Biochemist: The site on this rhodanese domain-containing protein mixes acidic loops, an arginine and exposed aromatic rings. How does a small helical binder cover the greasy parts while satisfying the charged and polar groups beside them?

The target sequence is: METDPPLKRISREELAALLLDAQKEAPQPDDQTAAAAAPAPKPTIAIIDVRDSDHVGGHIRSSIHSPSTTLGIDMDTLLPKLKSYDKVIFHCALSQQRGPSAAYKYLRTKRALEQRRRLATSAEEEELLFGSISGGKGEGAQEVYVLDGGFVKWQEKYGGDERLTEKYDAEIWKEGYDY

The starting minibinder, 74 residues long, is: MTLEEYKKLAEKYLKNPTNDDVVELITLHKYLKKTMPNATYEEFKEEFEKLYKPTFKSEEAKEELIKFLYENLR

A model of the two together, with the target as the first chain:
Amino acid sequence: METDPPLKRISREELAALLLDAQKEAPQPDDQTAAAAAPAPKPTIAIIDVRDSDHVGGHIRSSIHSPSTTLGIDMDTLLPKLKSYDKVIFHCALSQQRGPSAAYKYLRTKRALEQRRRLATSAEEEELLFGSISGGKGEGAQEVYVLDGGFVKWQEKYGGDERLTEKYDAEIWKEGYDY
Amino acid sequence: MTLEEYKKLAEKYLKNPTNDDVVELITLHKYLKKTMPNATYEEFKEEFEKLYKPTFKSEEAKEELIKFLYENLR
Repeated sequence: METDPPLKRISREELAALLLDAQKEAPQPDDQTAAAAAPAPKPTIAIIDVRDSDHVGGHIRSSIHSPSTTLGIDMDTLLPKLKSYDKVIFHCALSQQRGPSAAYKYLRTKRALEQRRRLATSAEEEELLFGSISGGKGEGAQEVYVLDGGFVKWQEKYGGDERLTEKYDAEIWKEGYDY
Repeated sequence: MTLEEYKKLAEKYLKNPTNDDVVELITLHKYLKKTMPNATYEEFKEEFEKLYKPTFKSEEAKEELIKFLYENLR
């Protein structure tokens, strides 16, 4: 019997550093031809916010909202979106239950689809059945994390930083959650 | 309202409340306080029930919680 390995956790400071470093790698305008032809580099970090109706008062910049209550259905849409990211970070409000559960569900579903892909009988069958997720990061290549502390801890430090947080509403969080 | 007061409400009205149930309760109450400050009770109840779906101990417990939160909107 194989047990799930412990989930990796990333601190809010580590994630913030990664996001800021990714912003520094935006294309530099160094001639007119390159600026006109070159699209922005693809992002390498995906942040999956699984908050449900409590997805209010702001969110981490560029995060994808995939509510935990519908994640089982939404996973089929989520997997193709995430296939080429180097790092995928799940979080909820506290990252105690919904976030870790979502990360495990992602990993189990990804493992199951890779197993079915290995059983496909031809490259044509693989393309037909799995084309939207084919060519993505394999089992050991993509790093999956849970954001430690969730959005509650994130906003305490980074809510007011527009480079890192979008649509922040300080009034929701003004008195905090630990009176 | 304090975090401890919300925890007591969850323990009183919800079946086996989790930390997620409490943080959702706090967040939604504060959100509705901001977005629906002049709502009638029926408007508040309808929106709250749409947004907050924990396991209540009973329908009566749910209605008592909603009434309590509405009275604390101001």

Structural biologist: Mostly through its second helix, which lies against the target's loops around Asp54, Arg98 and Tyr177. Every structure and outcome we discuss is a computed prediction, not a laboratory measurement.

Biochemist: The first round is T27V. What does the binder's threonine touch?

Structural biologist: It packs against target Asp54 and hydrogen-bonds to Tyr177. Predicted affinity is lower with valine, so the starting design remains the current lead. Valine contacts target Asp54, Trp173 and Tyr177, but lacks the hydroxyl, and the lost hydrogen bond probably outweighs the added packing.

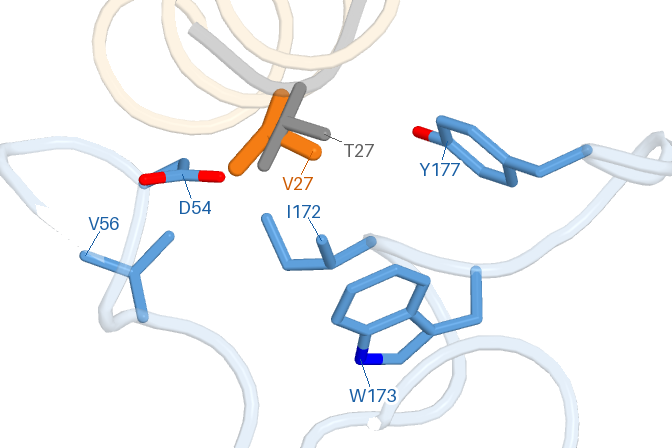
T27V near Asp54, Trp173 and Tyr177, with the old side chain gray, the new one orange and target residues blue. The close-ups each come from a single predicted structure, whose polar contacts are dashed; the text counts only contacts that most of the models share.

Biochemist: What about E24A+I26T?

Structural biologist: Binder Glu24 forms a salt bridge with target Arg98, despite sitting near the acidic Asp52 and Asp54, while Ile26 rests on target Tyr177. The pair brings a large predicted loss. Alanine gives up the bridge, the new threonine still touches Tyr177, and binder Thr27 loses its hydrogen bond. The missing charge is a plausible cause, though neither substitution is isolated.

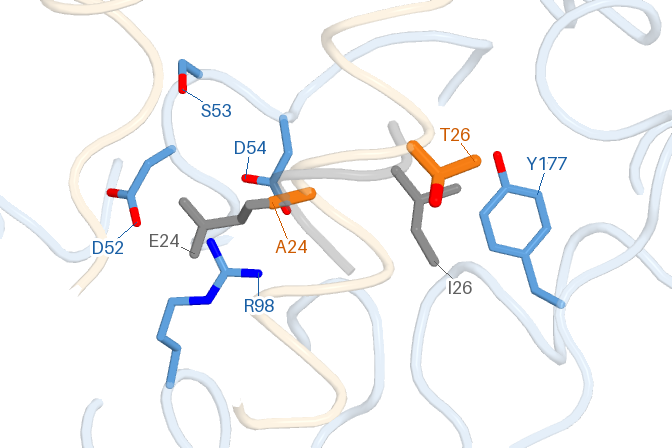
E24A+I26T with target Asp52, Asp54, Arg98 and Tyr177.

Biochemist: And V23Y+Y31L?

Structural biologist: Binder Val23 nestles against target Ala93, Leu94 and Tyr177, and Tyr31 leans on target Val56. This variant scores far below the current lead. It has no reliably modelled binding arrangement, so I can't describe new contacts. Tyrosine may be too bulky at 23, but the other change could matter too.

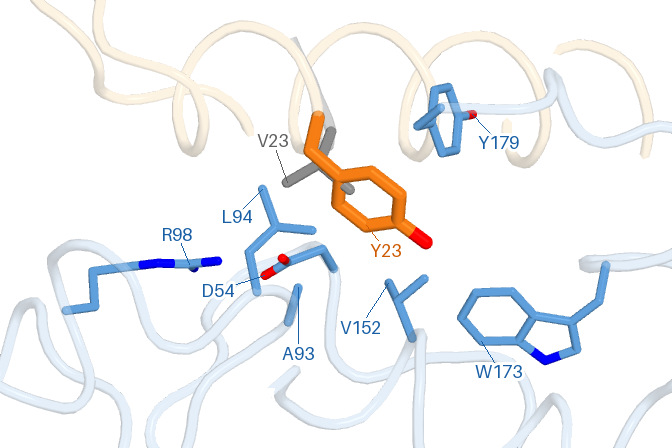
V23Y with target Ala93, Leu94, Trp173 and Tyr179.

Biochemist: How does D20E+I26Q fare?

Structural biologist: Binder Asp20 pairs with target Arg98, and Ile26 offers only packing on Tyr177. Together the substitutions give a predicted gain and become the current lead. Glutamate keeps the salt bridge and reaches target Leu94 and Gln97. Glutamine keeps the Tyr177 contact while hydrogen-bonding to target Tyr179 and the Gly176 backbone. Longer reach and new polar partners could each help, so the credit stays with the pair.

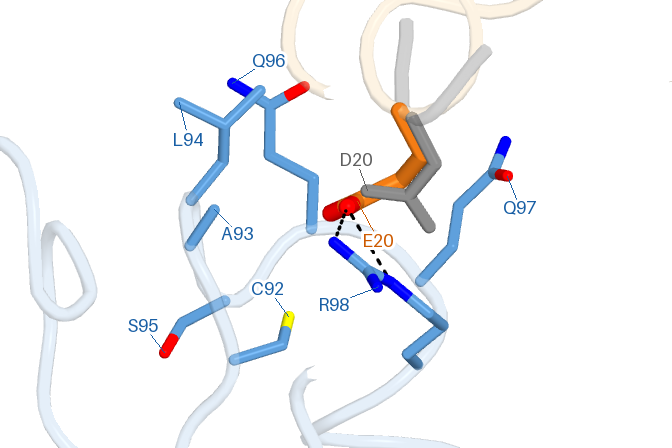
D20E with target Leu94, Gln96, Gln97 and Arg98.

Biochemist: What happens with L28F?

Structural biologist: Binder Leu28 lies against target Ser53. Phenylalanine is predicted to be advantageous and is carried forward. It touches the same serine, while binder Glu24 gains a hydrogen bond to that serine's backbone, Thr27 meets target Trp173 and Lys34 meets target Glu171. Binder Leu51 loses its backbone bond to Ser53. The ring may subtly reseat the helix.

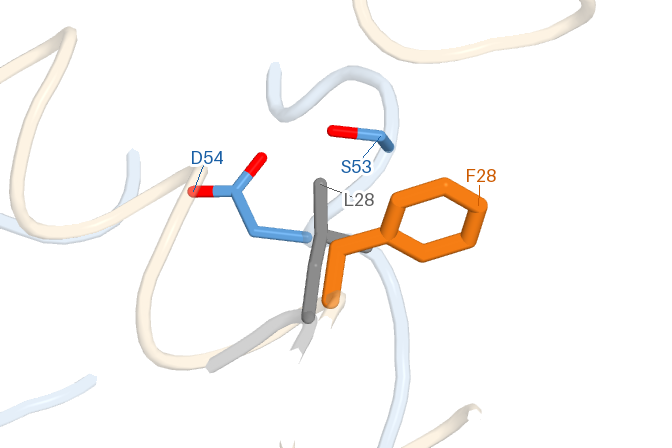
L28F with target Ser53 and Asp54.

Biochemist: Then consider E24R+L51Y.

Structural biologist: Binder Glu24 now hydrogen-bonds to target Ser53 as well as bridging to Arg98, and Leu51, on the third helix, packs against Ser53. The variant is predicted to bind much worse. Arginine pairs with target Asp52 but puts positive charge beside Arg98, and the tyrosine only grazes Ser53. I suspect the charge reversal, although this round cannot separate the two.

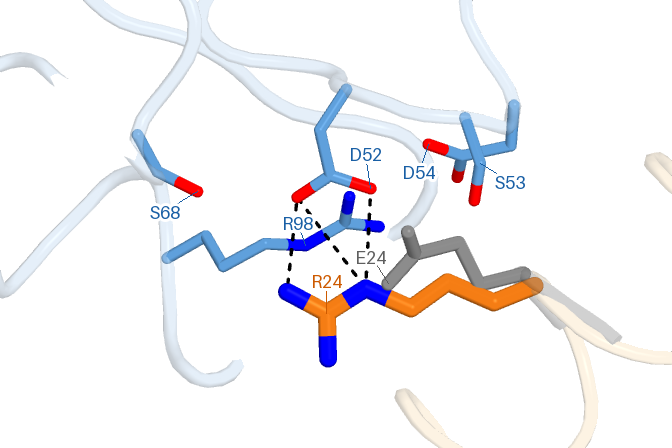
E24R with target Asp52, Ser53, Asp54 and Arg98.

Biochemist: What does Q26V+F28L do?

Structural biologist: Binder Gln26 hydrogen-bonds to target Gly176 and Tyr179, and Phe28 covers Ser53. Predicted affinity is far lower, so Gln26 and Phe28 stay. Leucine still touches Ser53 and valine still touches Tyr177, but the glutamine's bonds vanish, as does the bond from binder Val22's backbone to Tyr179. Weaker anchoring of the target's tail is a likely contributor.

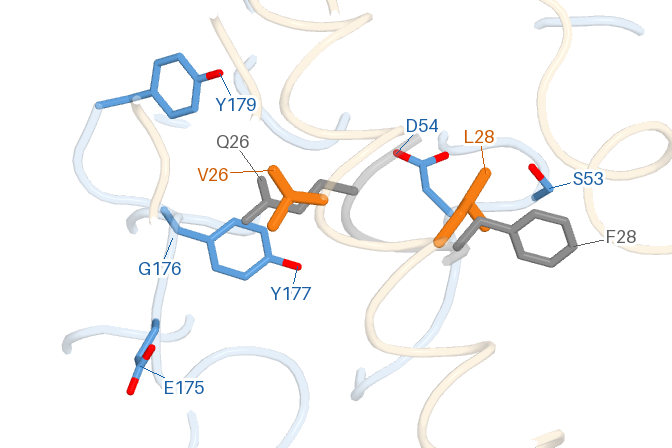
Q26V+F28L with target Ser53, Gly176, Tyr177 and Tyr179.

Biochemist: And N19R+K34N?

Structural biologist: Binder Asn19 hydrogen-bonds to target Gln96 and touches Tyr179. Farther along the helix, Lys34 forms salt bridges with target Asp169 and Glu171. The combination is predicted to be strongly damaging. Arginine trades Gln96 for the Tyr179 backbone, and the short, neutral asparagine at 34 scarcely reaches the acids. Either lost pairing could be responsible.

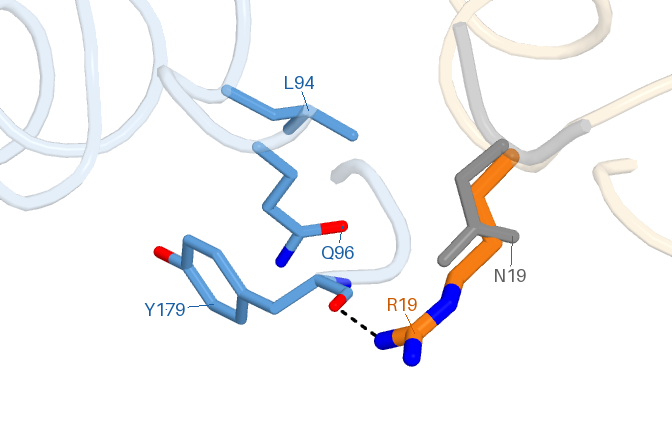
N19R with target Leu94, Gln96 and Tyr179.

Biochemist: How about F28L+F68V?

Structural biologist: Binder Phe28 sits on target Ser53, whereas Phe68, in the fourth helix, has no persistent contact with the target. This pair scores above the current lead and replaces it. Leucine keeps the Ser53 contact and valine stays off the interface, so the contacts don't explain the gain. With Leu28 restored, the design differs from the round-four lead only by F68V, which suggests an indirect benefit, perhaps through the binder's own packing.

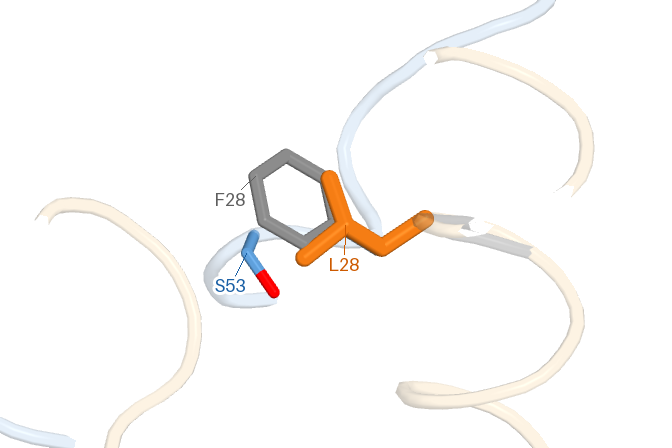
F28L with target Ser53.

Biochemist: What is predicted for K30Y?

Structural biologist: Binder Lys30 hydrogen-bonds to the backbones of target Ile172 and Glu175 and lies along Tyr177. Tyrosine gives a predicted loss. It packs on Ile172 and Glu175 without making those bonds. A flexible chain tipped with an amino group probably suits these backbone carbonyls better than a ring does.

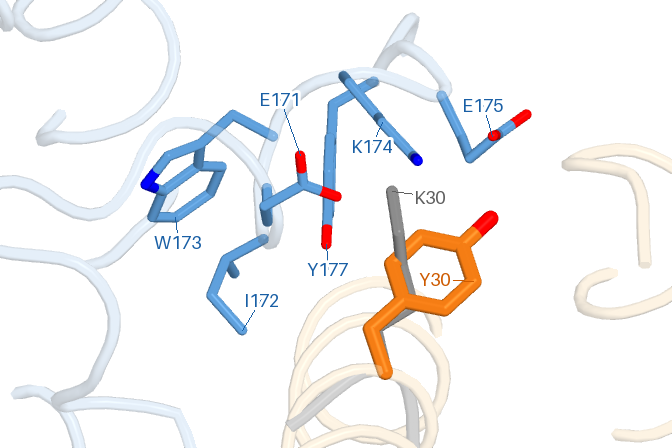
K30Y with target Ile172, Glu175 and Tyr177.

Biochemist: And Q26F, with the target's tyrosines nearby?

Structural biologist: Binder Gln26 packs on target Tyr177 while bonding to Gly176 and Tyr179. Phenylalanine is predicted to bind far worse. It merely brushes target Ile172, Trp173 and Gly176, and binder Val22 loses its hold on Tyr179. This single substitution suggests that the amide's hydrogen bonds help position the target's tail.

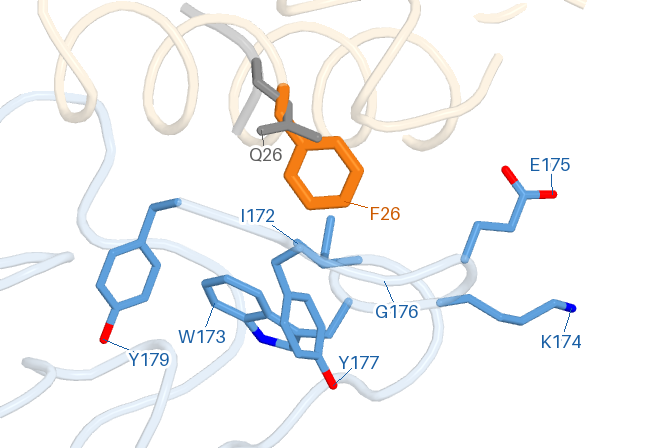
Q26F with target Ile172, Trp173, Gly176, Tyr177 and Tyr179.

Biochemist: What does E24R do alone?

Structural biologist: Binder Glu24 again starts with target Ser53 and Arg98 as partners, and Asp52 and Asp54 as like-charged neighbors. The result is a large predicted loss. Arginine bridges to Asp52, but crowds Arg98 with positive charge and drops the Ser53 hydrogen bonds. Binder Thr27 also loses its bond to target Tyr177. Pairing with Arg98 and Ser53 seems to matter more than avoiding the aspartates, which fits the alanine variant too.

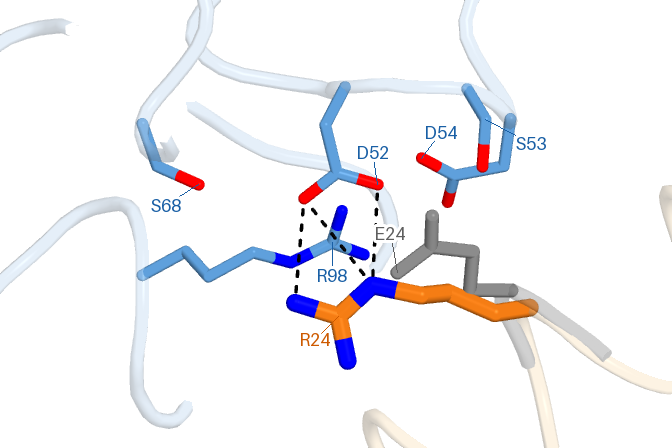
E24R with target Asp52, Ser53, Asp54 and Arg98.

Biochemist: Now take Q26V+T27M.

Structural biologist: Binder Gln26 bonds to target Gly176 and Tyr179, and Thr27 to Tyr177. The variant scores well below the current lead, by a wide margin. Valine packs on both tyrosines, and methionine spreads across target Asp54, Val56, Ile172 and Trp173, but the hydrogen bonds are gone. Nonpolar contact apparently fails to replace them, though I can't divide the cost between the positions.

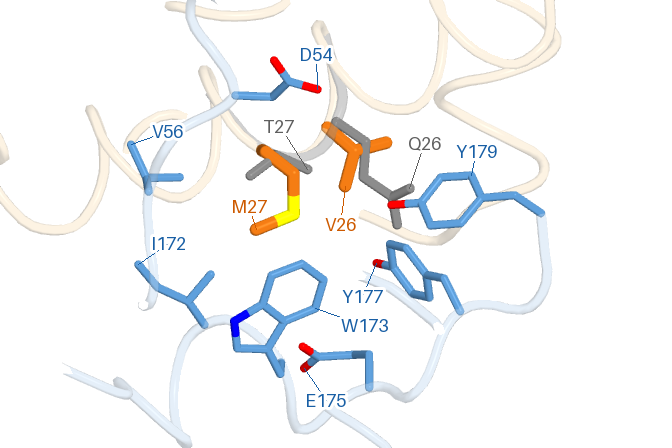
Q26V+T27M with target Asp54, Val56, Trp173, Tyr177 and Tyr179.

Biochemist: What comes of E20R+L28G?

Structural biologist: Binder Glu20 bridges to target Arg98 and hydrogen-bonds to the backbones of Gln96 and Gln97, while Leu28 touches target Ser53. Predicted affinity is much lower, and no dependable model of the complex emerges. Arginine could repel Arg98, and glycine could destabilize the helix, but both explanations rest on general chemistry.

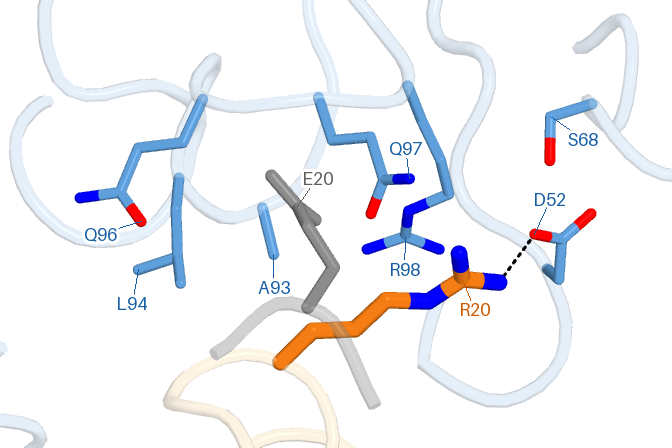
E20R with target Leu94, Gln96, Gln97 and Arg98.

Biochemist: And E20N?

Structural biologist: It replaces the same binder glutamate, with its salt bridge and its bonds to the target backbone. Asparagine is predicted to be damaging. It still touches target Gln97 and hydrogen-bonds to Arg98, but loses the salt bridge and those backbone bonds. The site probably prefers glutamate's charge and length.

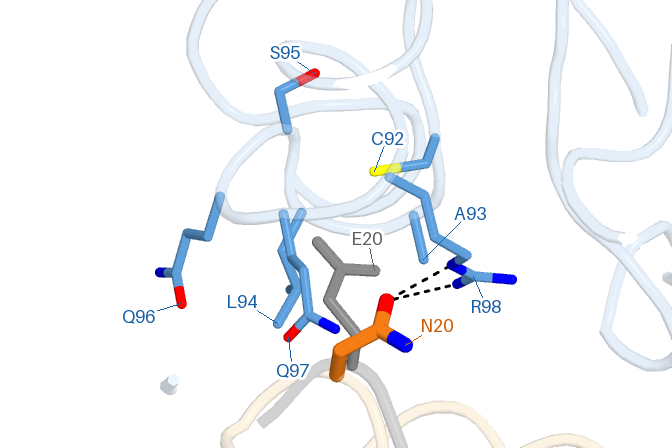
E20N with target Gln96, Gln97 and Arg98.

Biochemist: Which design comes out best overall?

Structural biologist: The round-nine design, carrying D20E+I26Q+F68V, with position 28 back to leucine. It is predicted to bind far better than the start, and its interface is modelled with confidence.

Its sequence is: MTLEEYKKLAEKYLKNPTNEDVVELQTLHKYLKKTMPNATYEEFKEEFEKLYKPTFKSEEAKEELIKVLYENLR

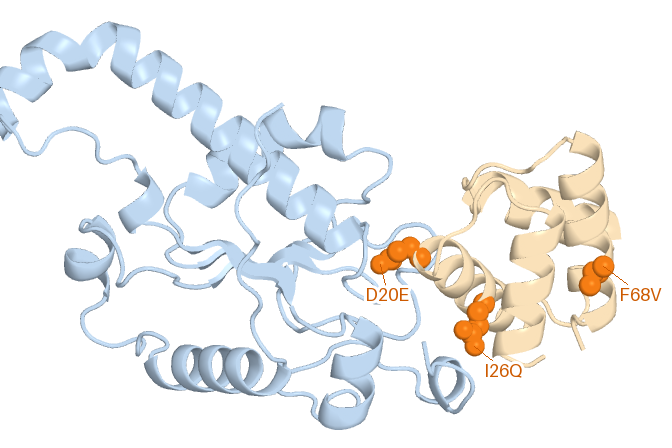
The final complex, with the target pale blue, the binder pale orange and side chains that differ from the start as orange spheres.

Biochemist: So what does this target want from a binder?

Structural biologist: The predictions favor a helix with precisely placed polar groups. Glutamates at binder positions 20 and 24 engage target Arg98 and the neighboring loops. Gln26, Thr27 and Lys30 supply hydrogen bonds to the target's tail, from Ile172 to Tyr179.

On less direct evidence, since they change only in pairs, they also favor keeping the binder's compact Val23 against target Ala93 and Leu94, Tyr31 against Val56, Asn19 near Gln96, and Lys34 by Asp169 and Glu171. Leucine or phenylalanine can serve at 28, depending on the rest of the binder, and valine at 68 appears to help from outside the interface.

They argue against positive charge beside target Arg98, against neutralizing the glutamates, and against trading the hydrogen-bonding side chains at 26, 27 or 30 for greasy or aromatic ones.